# Binding an FCP1 homology domain-containing protein with a minibinder

The target is an FCP1 homology domain-containing protein.

Target sequence: MNEAVGVCYCDFDGCLHDDAVFWHPRRGIYIGTPGRTLFEWMPILEDLLAPHPRVSLVLSTSWVRMRDFQFAKRKLSPSLQERVIGATFHNRAMRKDEFDNMTRGQQILADVERRSPKNWFAIDNDNSGWPAHLKEHLVLTQDHLGLSEPRVQDEVEKILGTWLQTSAKATSES

Starting binder sequence: MSKKELEKLLDEVVDKLEEYHIPKDPKGMEIVLRKIIIKAYEEGLITEKEKEELLKFVKEMLS

Backbone model:
Amino acid sequence: MNEAVGVCYCDFDGCLHDDAVFWHPRRGIYIGTPGRTLFEWMPILEDLLAPHPRVSLVLSTSWVRMRDFQFAKRKLSPSLQERVIGATFHNRAMRKDEFDNMTRGQQILADVERRSPKNWFAIDNDNSGWPAHLKEHLVLTQDHLGLSEPRVQDEVEKILGTWLQTSAKATSES
Amino acid sequence: MSKKELEKLLDEVVDKLEEYHIPKDPKGMEIVLRKIIIKAYEEGLITEKEKEELLKFVKEMLS
């Protein structure tokens, strides 16, 4: 935490896999789109973050609210799990109905206010409730392409590159 | 019916009516599960009593 250069708020549905995600009482959460699989775009996030070991993840996915934090976290690869420092929903600190009534933007910005990260951005296909002056922090994905879209990958790389340059400058000035 | 018996019955009903995709959010989940339960009754897969018990179970599970 104290050495983190910044935080990536990471959604699952429409980001790490296609947005057509459904529930089954025995099988759990599954993708309804033929040819798509859960987390198929997760390796792209791993590659984007690999040059940036001090970037932390906060889970901004509904999977935390629908199940729990550990359930959502365990779906990630081990390397991504090591980066996770929390989620936008915290079941002991927040009322479920209050959280459910927030837009996605409100959910993320409430965590940003609580966590006060030095740098941050969000990967999300949902732009509801994002103030215009903060939209540069949102890497908006398309529901069916998520992180597989080259524009999205380029935008993430640019943001992280900027953080790396800023962090290196700060270290050399000490 | 016990909670475990209701969970098993719900699972069987959902499996038999595979054309439904249940949303992952609680509100959408309740709406679609109710449709599945009513359809199961209409198709004779469950009794009227089982339908009413499952509808109550789903409401309580998701409240």
């Amino acid at each position: 935490m104290n050495e983190a250069v910044g935080v990536c708020y990471c959604d699952f549905d429409g980001c790490l896999h296609d947005d057509a995600v459904f529930w089954h009482p025995r099988r759990g959460i599954y993708i309804g789109t033929p040819g798509r699989t859960l987390f198929e775009w997760m390796p792209i996030l791993e590659d984007l973050l690999a040059p940036h070991p001090r970037v932390s993840l906060v889970l901004s996915t509904s999977w935390v609210r629908m199940r729990d934090f550990q359930f959502a976290k365990r779906k990630l690869s081990p390397s991504l799990q090591e980066r996770v420092i929390g989620a936008t929903f915290h079941n002991r600190a927040m009322r479920k109905d209050e959280f459910d009534n927030m837009t996605r933007g409100q959910q993320i910005l409430a965590d940003v206010e609580r966590r006060s990260p030095k740098n941050w951005f969000a990967i999300d296909n949902d732009n509801s409730g994002w103030p215009a002056h903060l939209k540069e922090h949102l890497v908006l994905t398309q529901d069916h392409l998520g992180l597989s879209e080259p524009r999205v990958q380029d935008e993430v790389e640019k943001i992280l590159g900027t953080w790396l340059q800023t962090s290196a400058k700060a270290t050399s000035e000490s | 019916m016990s909670k475990k018996e209701l969970e098993k019955l719900l699972d069987e009903v959902v499996d038999k009516l595979e054309e439904y995709h249940i949303p992952k959010d609680p509100k959408g989940m309740e709406i679609v599960l109710r449709k599945i339960i009513i359809k199961a009754y209409e198709e004779g897969l469950i009794t009227e009593k089982e339908k009413e018990e499952l509808l109550k179970f789903v409401k309580e599970m998701l409240s």

All structures and binding outcomes here are computed rather than measured.

## The binder's first helix, loop and C-terminal end

The E7R/D15V/I22V variant is predicted to bind far better than the starting design and becomes the baseline. Binder R7 grazes target W23, while binder V15 trades a hydrogen bond to target H24 and a salt bridge with target R26 for packing against R26. In the binder's loop, V22 retains isoleucine's packing and backbone hydrogen bond with target W23. Binder P26 also reaches target D100, although binder D11 loses its salt bridge with target R26. The smaller valine may let the loop settle more closely, but no single substitution can be credited.

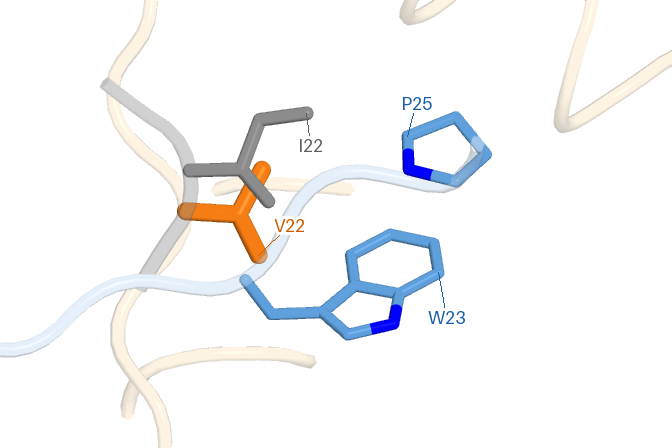
I22V beside target W23 and P25, with the old side chain gray, the new one orange and target residues blue. Throughout, dashed lines are the polar contacts of just the one model drawn; some don't hold up in repeat predictions, and the text doesn't count them.

The modelled interaction of K27E/L62Y is much weaker than the baseline's, and no reliable bound arrangement emerges. In the baseline, binder K27 brushes target D100 and N101, and binder L62 brushes target R65 and D100. A glutamate near D100 could be repelled, or tyrosine could be too bulky for its site.

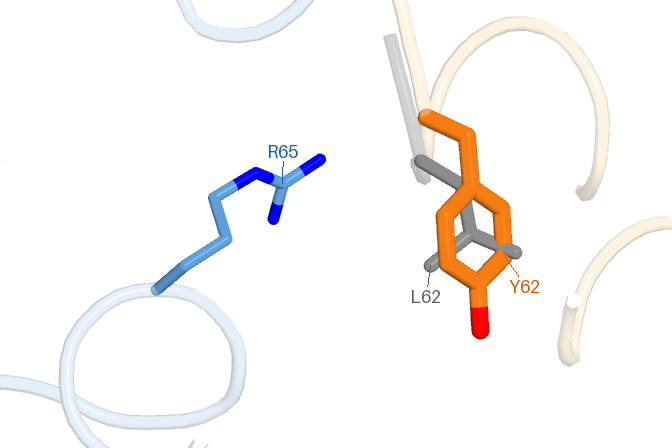
L62Y near target R65, with the variant laid onto the earlier design's pose.

Predicted affinity drops sharply with V22F/K27L/S63R, and the binder's placement becomes uncertain. A phenyl ring may crowd the backbone pairing that binder V22 makes with target W23. The variant also removes the binder's positive charge near target D100 and adds one at its C-terminus, near target K96 and D97, so the cause remains open.

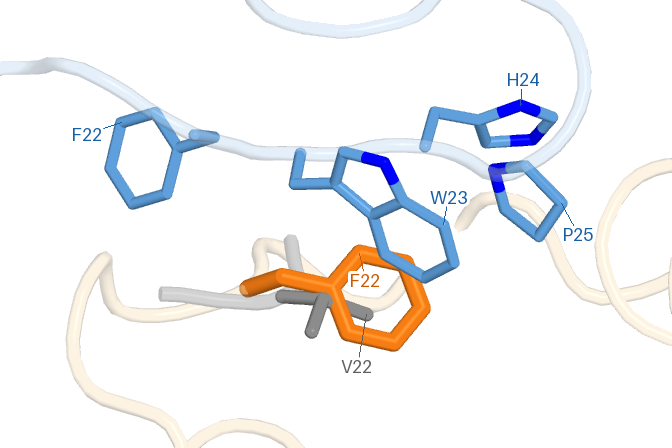
V22F among target F22, W23, H24 and P25.

In this binder, R7A/V15I/V22I greatly reduces predicted binding. Binder A7 loses arginine's light contact with target W23, binder I15 packs against target P25 as well as R26, and binder I22 keeps the same interactions with target W23 as valine. These modest shifts do not explain so large a loss, though they show that an added contact need not bring a better prediction.

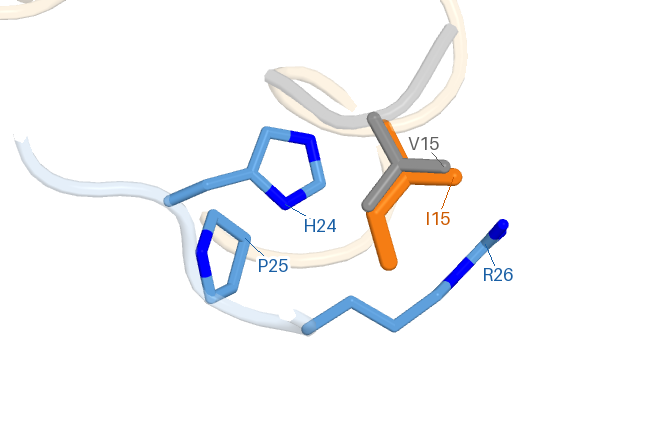
V15I beside target H24, P25 and R26.

D11E/L62Y amounts to a large predicted setback. Binder E11 rests on target P25 just as aspartate does, while binder Y62 makes no lasting contact. Elsewhere, binder V15 gains contact with target P25, but binder H21 and K24 stop packing against target Y30 and D13, respectively. Both variants carrying L62Y fare poorly, which casts suspicion on the tyrosine without isolating it.

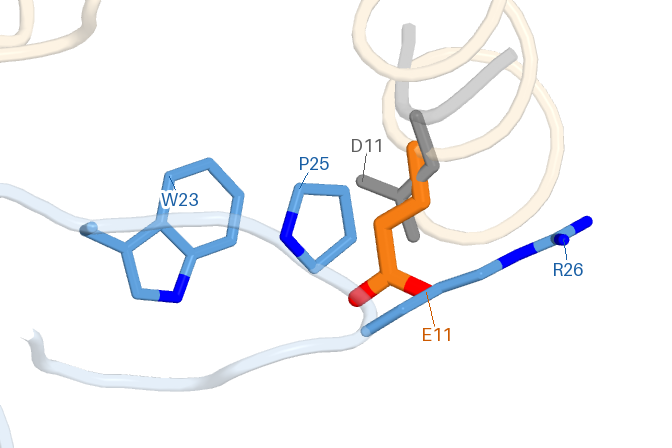
D11E near target W23, P25 and R26.

## Around target W23

The R7L/P23G/L33K variant is expected to bind far worse and is dropped. It has no dependable modelled position on the target. In the baseline, binder R7 and L33 lie at the margin of target W23, and binder P23 lightly touches target V21 and F22. Exchanging rigid proline for glycine may loosen the loop, while lysine brings a charge to a site that held a hydrocarbon side chain.

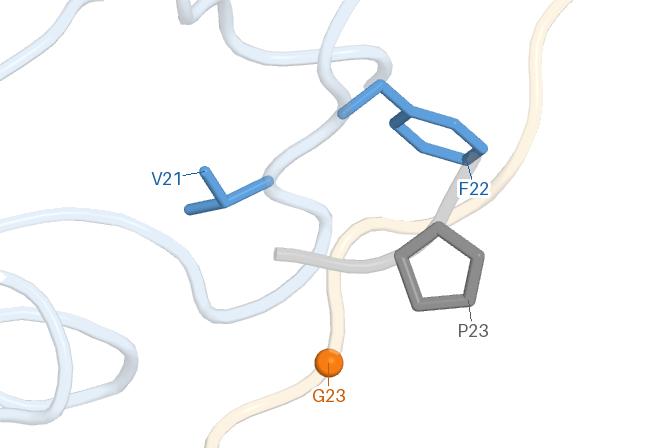
P23G next to target V21 and F22.

With R7K/M29E/L33W, the computed interaction loses much of the baseline's strength, and the complex cannot be modelled with confidence. All three binder positions border target W23, but only M29 packs firmly against it. Methionine's flexible, nonpolar chain suits an indole ring, whereas glutamate is costly to withdraw from water. A tryptophan at binder position 33 may add crowding.

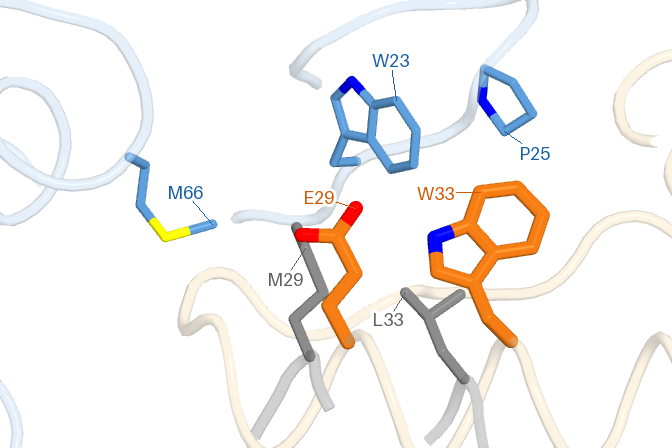
M29E and L33W with target W23, P25 and M66.

Predicted affinity also falls steeply for V14Q/M29E/S63D. Binder Q14 still packs against target P25, and binder D63 only skims target K96, but binder E29 leaves target W23 for M66. The loop's contacts shift too: binder K24 gives up its salt bridge with target D13, gaining a backbone hydrogen bond to target V21 and packing against target I29. Lost nonpolar cover on W23 is a plausible cause for both M29E variants.

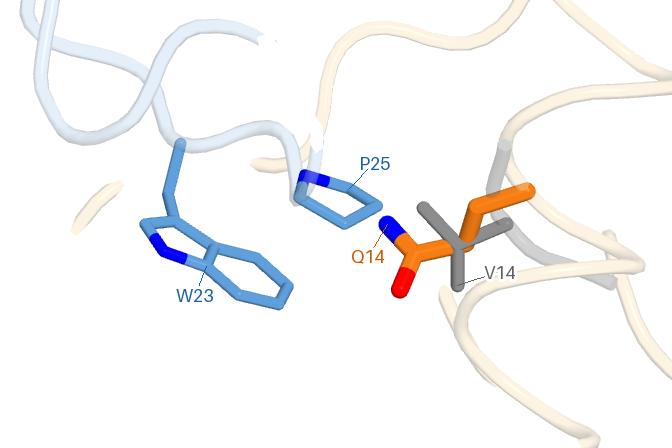
V14Q beside target W23 and P25.

## The loop beside target D13 and R67

D11N/V22I/K24P strongly reduces predicted binding and leaves no trustworthy model of the complex. In the baseline, binder K24 forms a salt bridge with target D13 and packs against target V21 and M66. Proline has neither the charge nor the reach, and it restricts the backbone and removes its amide hydrogen. The return of isoleucine at binder position 22, or the loss of charge at binder position 11 beside target P25, may also contribute.

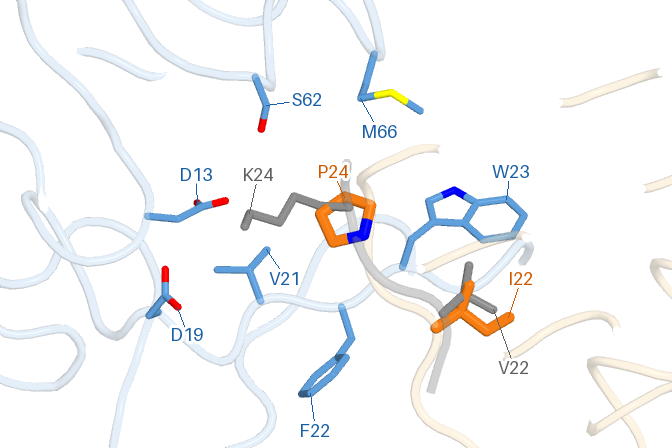
K24P and V22I among target D13, V21, F22, W23 and M66.

K24E/S63N is a large predicted improvement and becomes the new baseline. Binder E24 forms a salt bridge with target R67 in place of lysine's with target D13. It also makes a backbone hydrogen bond to target V21 and packs against target V21, F22 and I29. Binder N63 only grazes target R65 and K96, and binder H21 loses its hold on target Y30. The new seating of residue 24 along the target's strand is the likelier source of the gain, although the two substitutions are not tested apart.

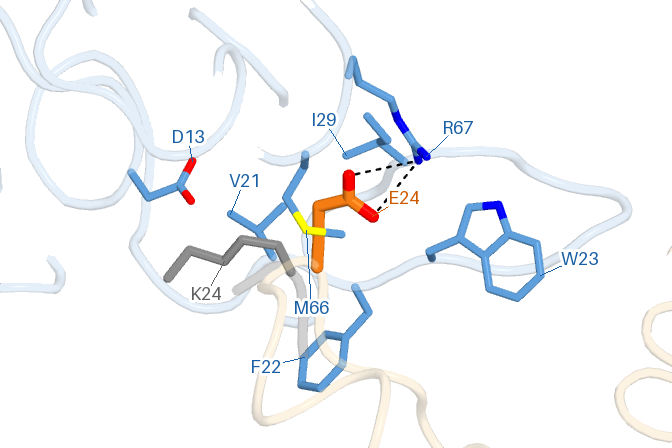
K24E with target D13, V21, F22, I29 and R67.

## The helices flanking the loop

The V15D/E43K variant brings no predicted gain or loss, so the baseline stands. Binder D15 recovers the hydrogen bond to target H24 and the salt bridge with target R26, but gives up valine's packing against target P25. Binder position 43 has no steady contact with either side chain. Polar and nonpolar contacts appear to be an even trade at position 15, which suggests that D15V is not the main source of the first variant's gain.

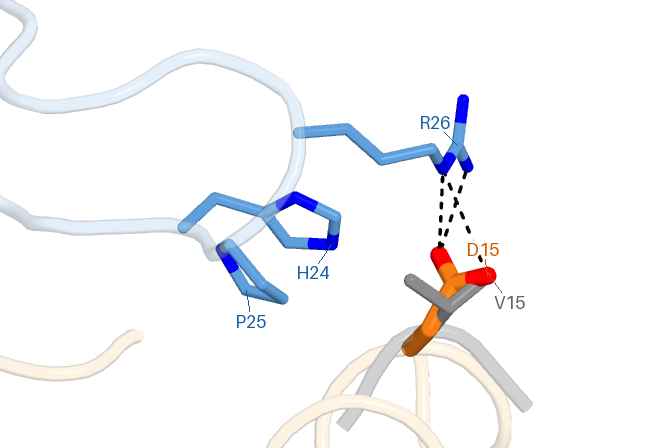
V15D beside target H24, P25 and R26.

The interaction computed for V22L/K27V is far weaker than the baseline's, with no convincing placement of the binder. Leucine is larger than valine and branches farther from the backbone, which could disturb the pairing with target W23. Valine at binder position 27 removes the charge near target D100 and is less suited to a helix. Either could account for the loss.

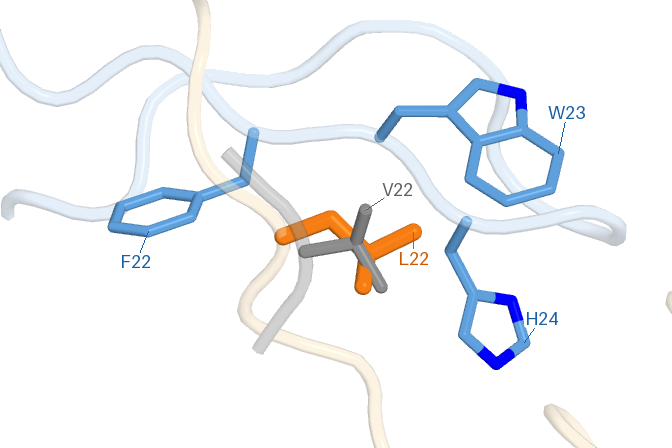
V22L near target F22, W23 and H24, with the variant laid onto the earlier design's pose.

Expected affinity is far lower for R7Q/P26Y/M29D, whose bound position is again unresolved. Binder R7 only brushes target W23, but the other two substitutions remove firm contacts: binder P26 packs against target R65, M66 and D100, and binder M29 spans target W23 and M66. Tyrosine may not fit the compact proline's site, and a short, charged aspartate is an unlikely partner for two largely nonpolar side chains.

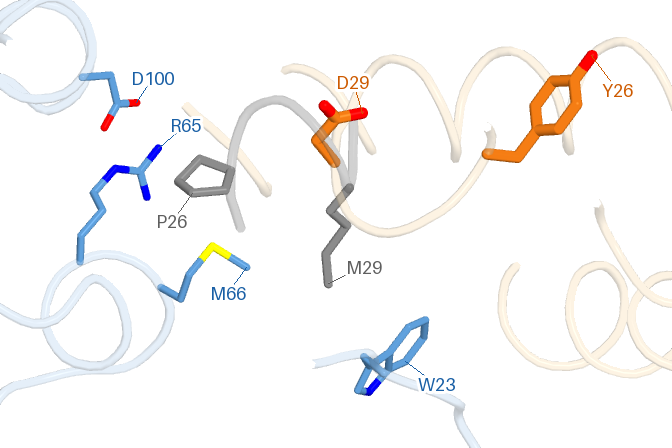
P26Y and M29D with target W23, R65, M66 and D100, the variant being laid onto the earlier design's pose.

## The site between target V21 and M66

E24Q/D25Q leaves predicted binding about the same and is not carried forward. Binder Q24 loses the salt bridge with target R67, but keeps the backbone hydrogen bond to target V21 and the packing against target V21, F22 and I29, and adds target M66. Binder residue 25 just skims M66 in either form. The negative charge at position 24 therefore seems dispensable when the backbone pairing and packing remain.

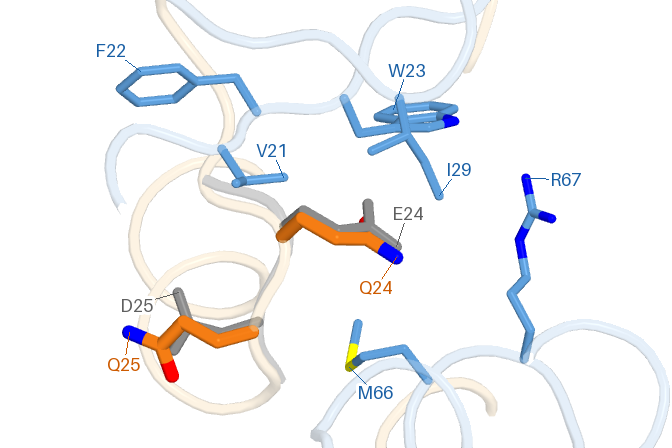
E24Q and D25Q with target V21, F22, I29, M66 and R67.

E24I/K27F is a predicted setback, though a less severe one than the earlier losses. Binder I24 packs against target V21, F22, W23 and W63, but lacks the backbone hydrogen bond to V21 and the contacts with target I29 and R67. Binder F27, like lysine, only brushes target D100 and N101, and binder H21 regains its hydrogen bond to target Y30. Isoleucine's branching near the backbone may hinder pairing with the strand, although the loss of the lysine could matter too.

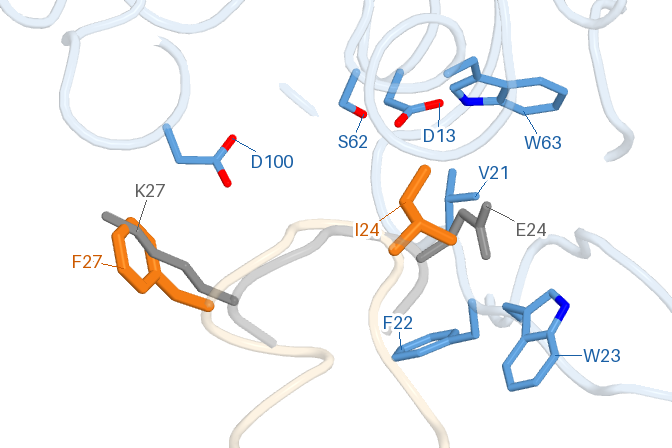
E24I and K27F with target V21, F22, W23, W63 and D100.

The E24Y/K35E/L45R variant is predicted to bind better and replaces the baseline. Binder Y24 gives up the salt bridge with target R67 but preserves the backbone hydrogen bond to target V21. It packs against target W23, W63 and M66 in addition to V21, F22 and I29. Binder positions 35 and 45 make no steady contact before or after. The tyrosine is thus the probable contributor, filling a largely nonpolar site without disturbing the backbone pairing, though indirect effects of the other two substitutions cannot be excluded.

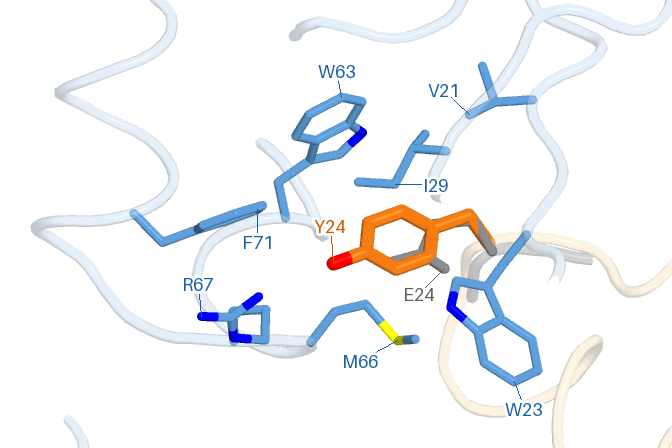
E24Y among target V21, W23, I29, W63, M66 and R67.

## What the target wants from a binder

This last variant is the best overall, with a confidently modelled interface and predicted binding far better than the starting design's. It carries E7R/D15V/I22V/K24Y/K35E/L45R/S63N.

Final binder sequence: MSKKELRKLLDEVVVKLEEYHVPYDPKGMEIVLREIIIKAYEEGRITEKEKEELLKFVKEMLN

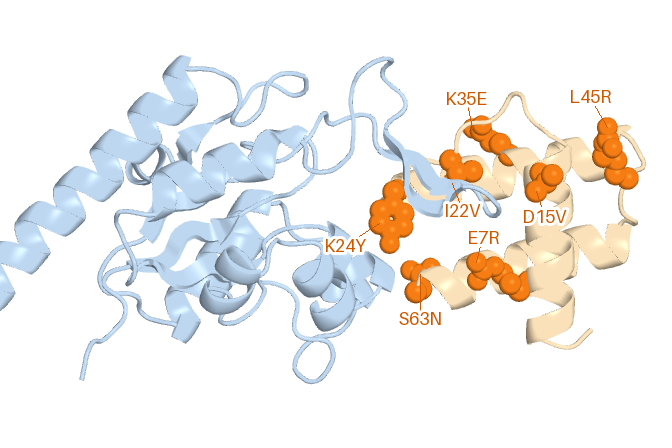
The whole final complex, with the target pale blue, the binder pale orange and the side chains that differ from the start as orange spheres.

The predictions favor a binder loop that pairs with the target's strand, through backbone hydrogen bonds from binder position 22 to target W23 and from binder position 24 to target V21. Valine is the preferred residue at 22. At 24, glutamate and glutamine both serve, while tyrosine appears best, reaching across to target W63 and M66. Binder H21 supports the loop by packing against target F22 and hydrogen bonding to target Y30.

Around this core, the models favor a nonpolar M29 against target W23 and M66, and a compact P26 against target R65 and M66. Binder D11, V14 and V15 cover target P25, with aspartate also tolerated at 15. At the edge, binder K27 hydrogen bonds to the backbone of target D100, and the backbone of binder L62 to target R65. Salt bridges to target D13, R26 and R67 all appear dispensable.

On the binder, the predictions argue against side chains larger than valine at 22, glycine at 23, proline or isoleucine at 24, acidic residues at 29, tyrosine at 26 or 62, and loss of the lysine at 27. Each of these appears only alongside other substitutions, so the strongest cautions are those that recur, at positions 22, 27, 29 and 62.